# Editing a nanobody against a four helix bundle protein

The target is a four helix bundle protein: MKSFRDLNIWKNAIKLVKLIYEITQTFPNSEIYGLTSQIRRAAVSVPSNIAEGHIRRHTAEFKQFLFIALGSLAELETQITISNELGYVNKDSKETVIQTIVVLSKQIRSLISKLTPNPQPLTPKI

The starting nanobody, numbered sequentially along its chain: EVQLVESGGGLVQAGGSLRLSCAASGSVTNIAAKGWYRQAPGKQRVVVASIFSGGDTMYSNSVKGRFTISRDNAKNTVYLQMNSLKPEDTAVYYCWLIRVSGIAYWGQGTQVTVSS

The predicted pose of the binder on its target:
């Protein structure tokens, strides 16, 4: 049985957490219990949910936790955008960090696709 | 101030290789991450490779296994070794770095053209 520690998405999520902690070190002290805390919590949730889902016995549970991790990545993207609007990170940093999030999101979605038996194409209902 | 200068681009046949270099000058301290993004004509910029402060790397799915990012901290230089090049890799390649302060810098770009 492979450990979640062998998953590239888990390893990459840990790298993203480190990046987020490093770039938020210079946020104003007034944000310690505000945006800084919230953004770090969202970042940590990504690898945490990947690991928890992998430990579960059923593929459907693993997939559900991977969707929760994607939700945490969307929250993180929102918080990086807010950080730029408040002047805590510049435009180039916001774009670079968001594109790093996009790389990880695509990797997670690729795994979800492999876990979905008999997937159907998305067809909007009229 | 940090200035980034890319080099090593050019024209190459499909299946070929190129090595891009990015030299950083100015005050290059407290770097959280470095990397490369590319922009093809009419498309958005996308990050293709990153190297983090601890030396760990991350690649987009489109280049993983073909591209290798590395660095030489003594020369303040980051590299992108591009192997098994495809026409889809045709783009302007920009290096970037991001400081712990949350300030990022981008280079001017170098053209890579892969002919079939």
């Amino acid at each position: 049985m492979k450990s979640f520690r062998d998953l590239n998405i888990w390893k990459n999520a840990i790298k993203l957490v480190k990046l987020i902690y490093e770039i938020t070190q210079t946020f104003p002290n007034s944000e310690i219990y505000g945006l800084t805390s919230q953004i770090r919590r969202a970042a940590v949730s990504v690898p945490s949910n990947i690991a928890e889902g992998h430990i579960r016995r059923h593929t459907a549970e693993f997939k559900q936790f991977l969707f929760i991790a994607l939700g945490s990545l969307a929250e993180l993207e929102t918080q990086i955008t807010i950080s730029n609007e408040l002047g805590y990170v510049n435009k180039d940093s916001k774009e670079t960090v968001i594109q790093t999030i996009v790389v990880l999101s695509k990797q997670i979605r690729s795994l979800i696709s492999k876990l979905t038996p008999n997937p159907q194409p998305l067809t909007p209902k009229i | 101030e940090v200035q980034l200068v890319e080099s090593g681009g050019g024209l190459v046949q499909a299946g070929g290789s190129l090595r891009l270099s990015c030299a950083a000058s100015g005050s290059v301290t407290n770097i959280a991450a470095k990397g490369w993004y590319r922009q093809a004509p009419g498309k958005q910029r996308v990050v293709v490779a990153s190297i983090f402060s601890g030396g760990d790397t991350m690649y987009s799915n489109s280049v993983k296994g073909r591209f290798t990012i590395s660095r030489d901290n003594a020369k303040n230089t980051v590299y992108l070794q591009m192997n098994s090049l495809k026409p889809e890799d045709t783009a302007v390649y920009y290096c970037w770095l991001i400081r712990v302060s949350g300030i990022a810098y981008w280079g001017q770009g170098t053209q890579v053209t892969v002919s079939s």

All structures and binding effects described here are computed predictions rather than measurements.

## Y59F

At first pass, Y59F is predicted to help binding. This CDR2 residue hydrogen bonds to target Q107 through its backbone, both before and after losing its hydroxyl. The unchanged contact does not explain the gain. F59 enters the baseline, the best design so far.

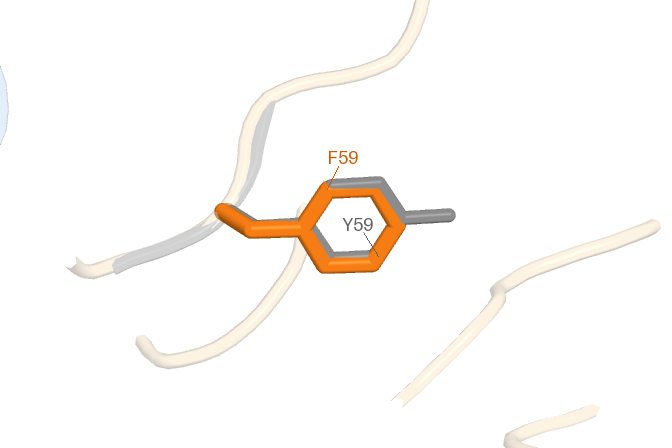
Y59F, with the old side chain gray and the new one orange; target residues, blue in these close-ups, are too distant to appear here. These views use one predicted model apiece and draw its polar contacts as dashes; a bond that most other predictions lack is treated as absent in the text.

## S53R

The computed verdict on S53R is beneficial. In CDR2, serine hydrogen bonds to target E22, whereas arginine rests against it. No salt bridge is modelled, but a positive charge plausibly suits this acidic neighbor. R53 is kept.

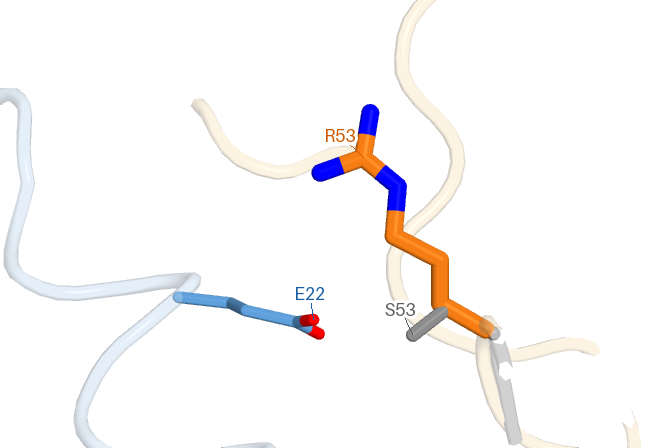
S53R beside target E22.

## G102N

The G102N variant loses much of its predicted affinity. This CDR3 glycine makes backbone hydrogen bonds to target N90 and S93, and with asparagine no reliable binding pose emerges. Such a close approach may leave little room for a side chain, so glycine stays.

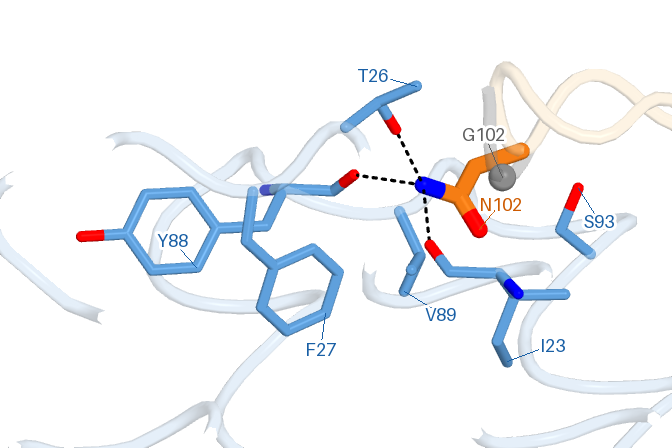
G102N among target I23, T26, F27, Y88, V89 and S93.

## W96A+V100S

The W96A+V100S mutant should bind far less tightly than the baseline. In CDR3, W96 lies against target T96, and V100 against target E22 and Q25. With both shortened, the complex cannot be modelled with confidence. Lost packing is a plausible cause, but neither edit can be singled out, and both are dropped.

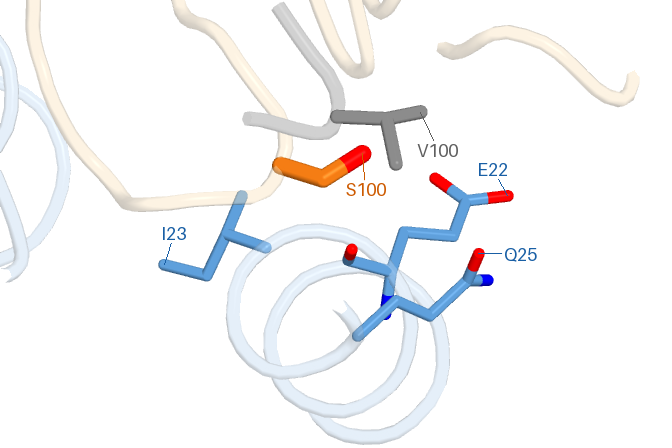
V100S, overlaid on the baseline pose, near target E22, I23 and Q25.

## V100T

Compared with the baseline, V100T shows a gain in predicted affinity. Threonine retains valine's contact with target E22 but gives up Q25. It has nearly the same branched shape, with a hydroxyl replacing a methyl, which may better suit this polar surface. T100 is carried forward.

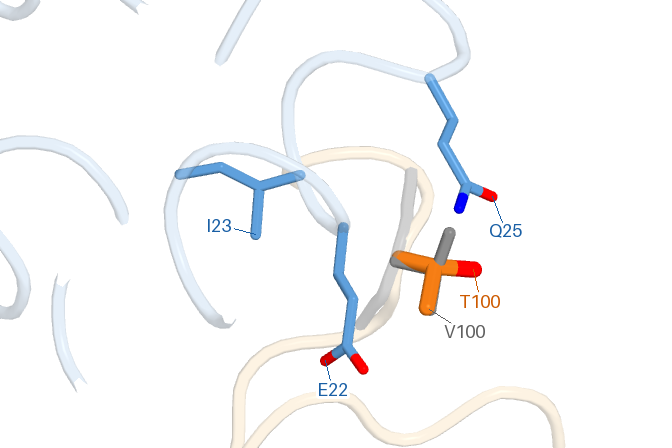
V100T near target E22, I23 and Q25.

## I98M

Given I98M, the binder is expected to bind worse. Isoleucine in CDR3 touches target T96, while the longer methionine also reaches I23, S93 and V97. Elsewhere, binder A32 loses target E22 and binder M58 loses target L104. Accommodating methionine may shift the interface, so extra local contact need not help. I98 remains.

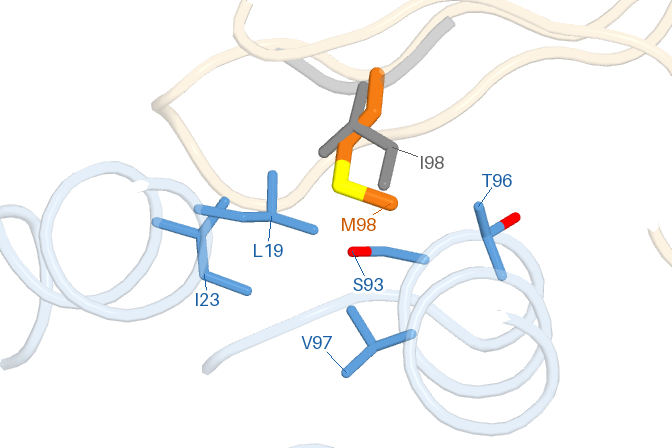
I98M among target L19, I23, S93, T96 and V97.

## N30G

A first look predicts that N30G is roughly neutral for binding. Neither residue at this CDR1 position touches the target consistently. Binder M58 again loses target L104, which suggests that this contact matters little. The baseline is unchanged.

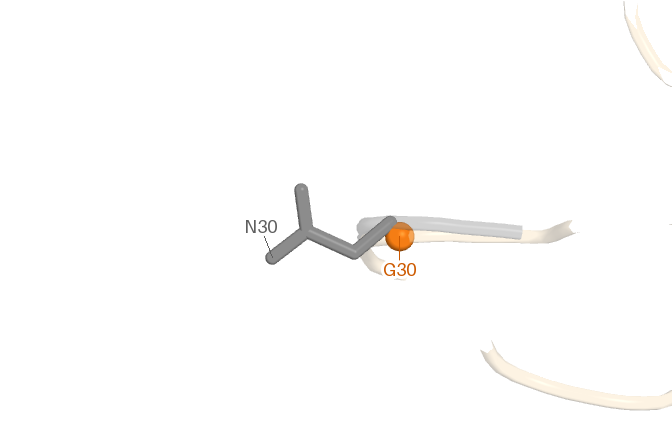
N30G, with no target residue near enough to draw.

## R53E

R53E is computed to be strongly detrimental. Arginine lies against target E22, and replacing it with glutamate leaves no dependable pose. Repulsion between the acids would fit the order seen here: positive arginine ahead of neutral serine, with negative glutamate last. R53 stays.

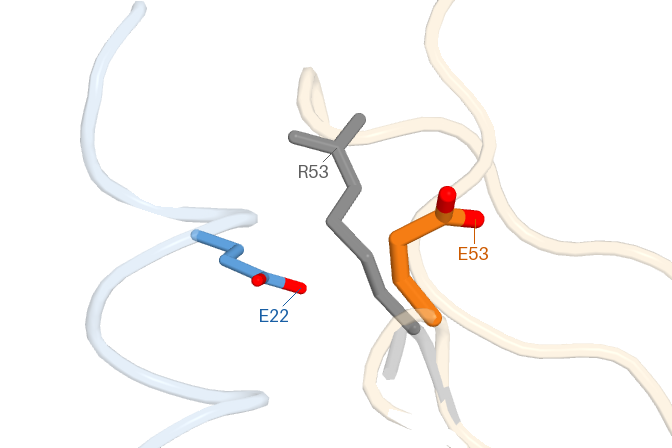
R53E, overlaid on the baseline pose, beside target E22.

## G102S

The G102S variant loses predicted affinity, though less severely than G102N. Serine keeps the backbone hydrogen bond to target S93, adds a hydrogen bond to the I23 backbone and touches V89. However, glycine's backbone pairing with target N90 disappears, as do the contacts of binder I103 with N90 and binder M58 with target L104. Even a small side chain appears to displace the loop, and the edit is dropped.

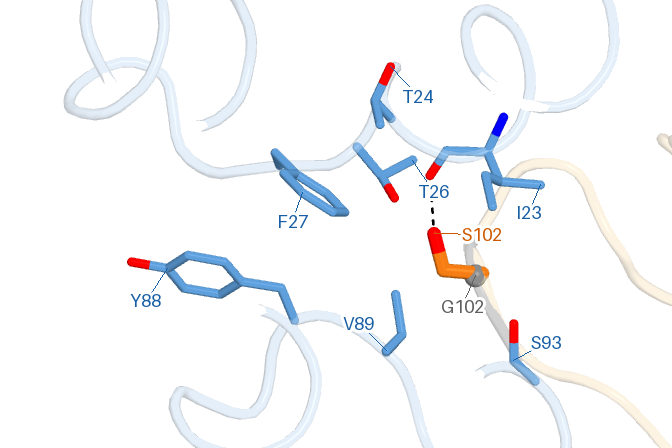
G102S among target I23, T24, T26, F27, Y88, V89 and S93.

## T100Y

The T100Y mutant should bind much more weakly than the baseline. Tyrosine still touches target E22, but binder R53 no longer does, and framework V47 loses target V103. The ring may be too bulky for a site that accommodates valine and threonine. T100 is retained.

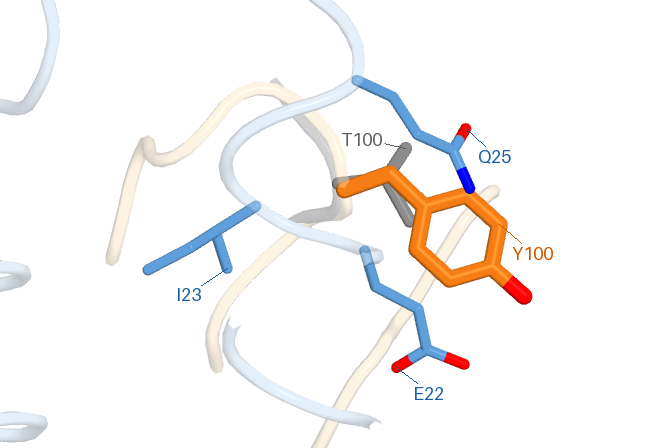
T100Y near target E22, I23 and Q25.

## F52D

Relative to the baseline, F52D shows a large loss of predicted affinity. The CDR2 phenylalanine sits against target K15 and L19, while aspartate yields no credible complex. The ring probably covers the leucine and the hydrocarbon stem of the lysine, which a short, charged group cannot do. F52 stays.

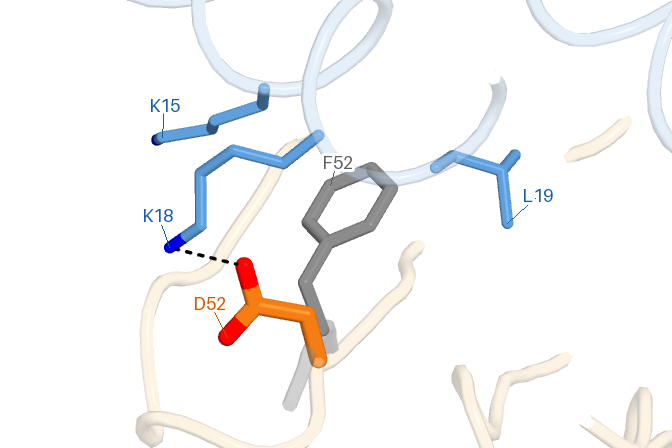
F52D near target K15, K18 and L19.

## R99K+S101N

With R99K+S101N, the binder is expected to bind better. Both edits lie in CDR3. Lysine, like arginine, only grazes target I23, and asparagine preserves serine's backbone hydrogen bond to target T26. Binder M58 loses target L104. These contacts neither explain the gain nor show which edit supplies it. Both join the baseline.

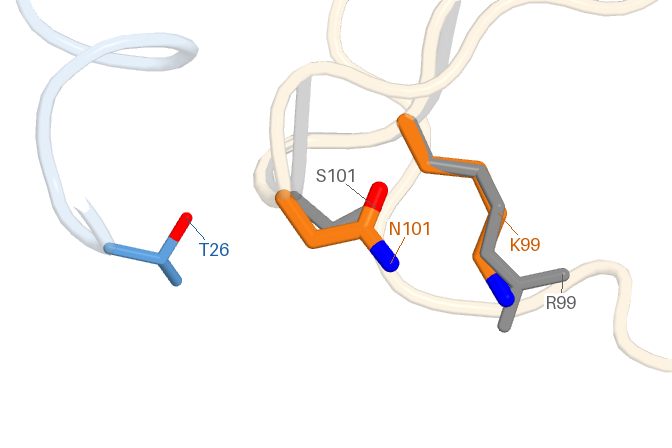
R99K+S101N, with target T26.

## A32R+G102K

On first inspection, A32R+G102K is predicted to hurt binding badly. A32 in CDR1 touches target E22, and G102 holds CDR3 against target N90 and S93. With long, charged side chains at both positions, no trustworthy pose is found. The earlier edits at 102 make lysine a suspect, but arginine may contribute too. Neither is kept.

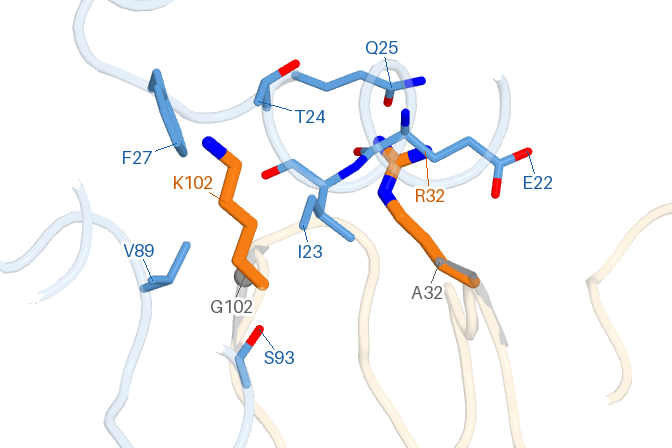
A32R+G102K, overlaid on the baseline pose, near target E22, I23, T24, Q25, F27, V89 and S93.

## I98V

The computed effect of I98V is severely detrimental. Valine still touches target T96, as isoleucine does, but framework W106 loses its hydrogen bond to that threonine. Since both a shorter and a longer side chain do worse, isoleucine's exact shape may help seat the surrounding residues. I98 remains.

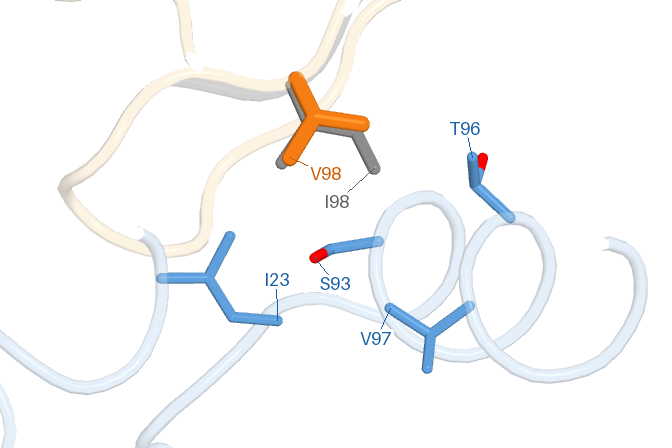
I98V near target I23, S93, T96 and V97.

## A32H

The A32H variant suffers a steep drop in predicted affinity. Alanine fits against target E22, whereas histidine leaves the binder without a convincing pose. The space probably suits only a small residue, which would also fit the result of A32R+G102K. A32 stays.

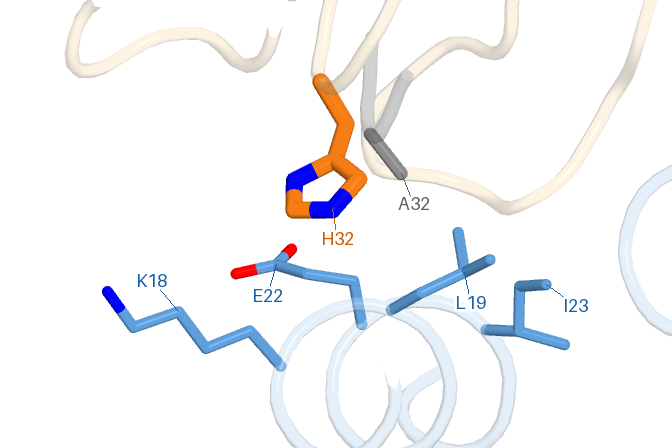
A32H near target K18, L19, E22 and I23.

## N101S+I103D

The N101S+I103D mutant should bind far less well than the baseline. Serine keeps the backbone hydrogen bond to target T26. In place of isoleucine's packing against target N90, aspartate only brushes N90 and S93, and binder G102 and A104 lose their backbone hydrogen bonds to N90. Serine at 101 supported those bonds in earlier designs, so I103D is the likelier cause, although it is not tested alone. Both edits are dropped.

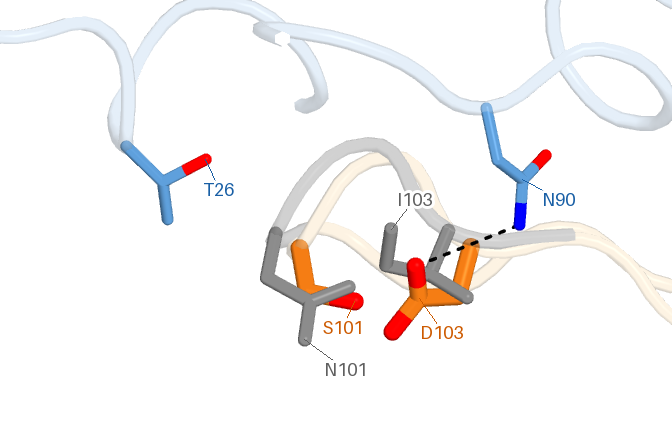
N101S+I103D near target T26 and N90.

## The resulting design

The best design carries S53R+Y59F+R99K+V100T+S101N. It is predicted to bind far better than the starting nanobody, with a confidently modelled interface.

Its sequence is: EVQLVESGGGLVQAGGSLRLSCAASGSVTNIAAKGWYRQAPGKQRVVVASIFRGGDTMFSNSVKGRFTISRDNAKNTVYLQMNSLKPEDTAVYYCWLIKTNGIAYWGQGTQVTVSS

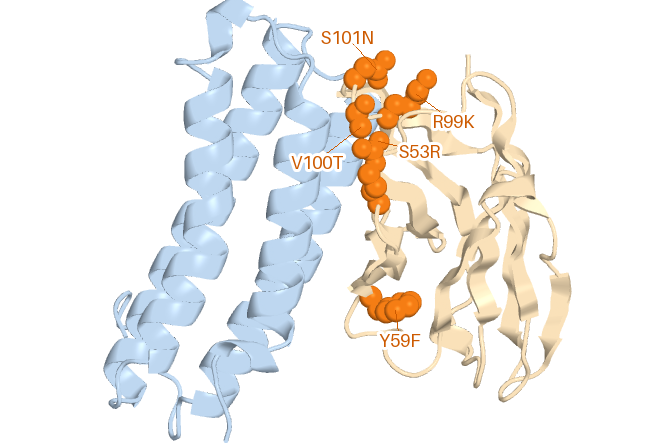
The final complex, with the target pale blue, the binder pale orange and side chains that differ from the start as orange spheres.

## What this target wants

Around target E22, the predictions favor a small residue at binder position 32, a positive one at 53 and a compact, polar threonine at 100. They also favor the hydrophobic ring of F52 over target K15 and L19.

In CDR3, the models favor glycine at 102 and isoleucine at 98, and probably a nonpolar residue at 103. These appear to preserve the backbone hydrogen bonds to target N90 and S93 and the hydrogen bond from binder W106 to target T96. Binder F59 and N101 bond to target Q107 and T26 through their backbones, and K99 and N101 are supported only as a pair.

The modelled interface also includes salt bridges from binder R45 to target E95 and from binder D56 to target K18, with binder M58 against target N12, T100 and V103. These binder positions are untested, and W96 is never edited alone.

The predictions argue against acids at 52 and 53, bulk at 32 and 100, and even small side chains at 102. Above all, they favor preserving the existing fit over adding contacts that disturb it.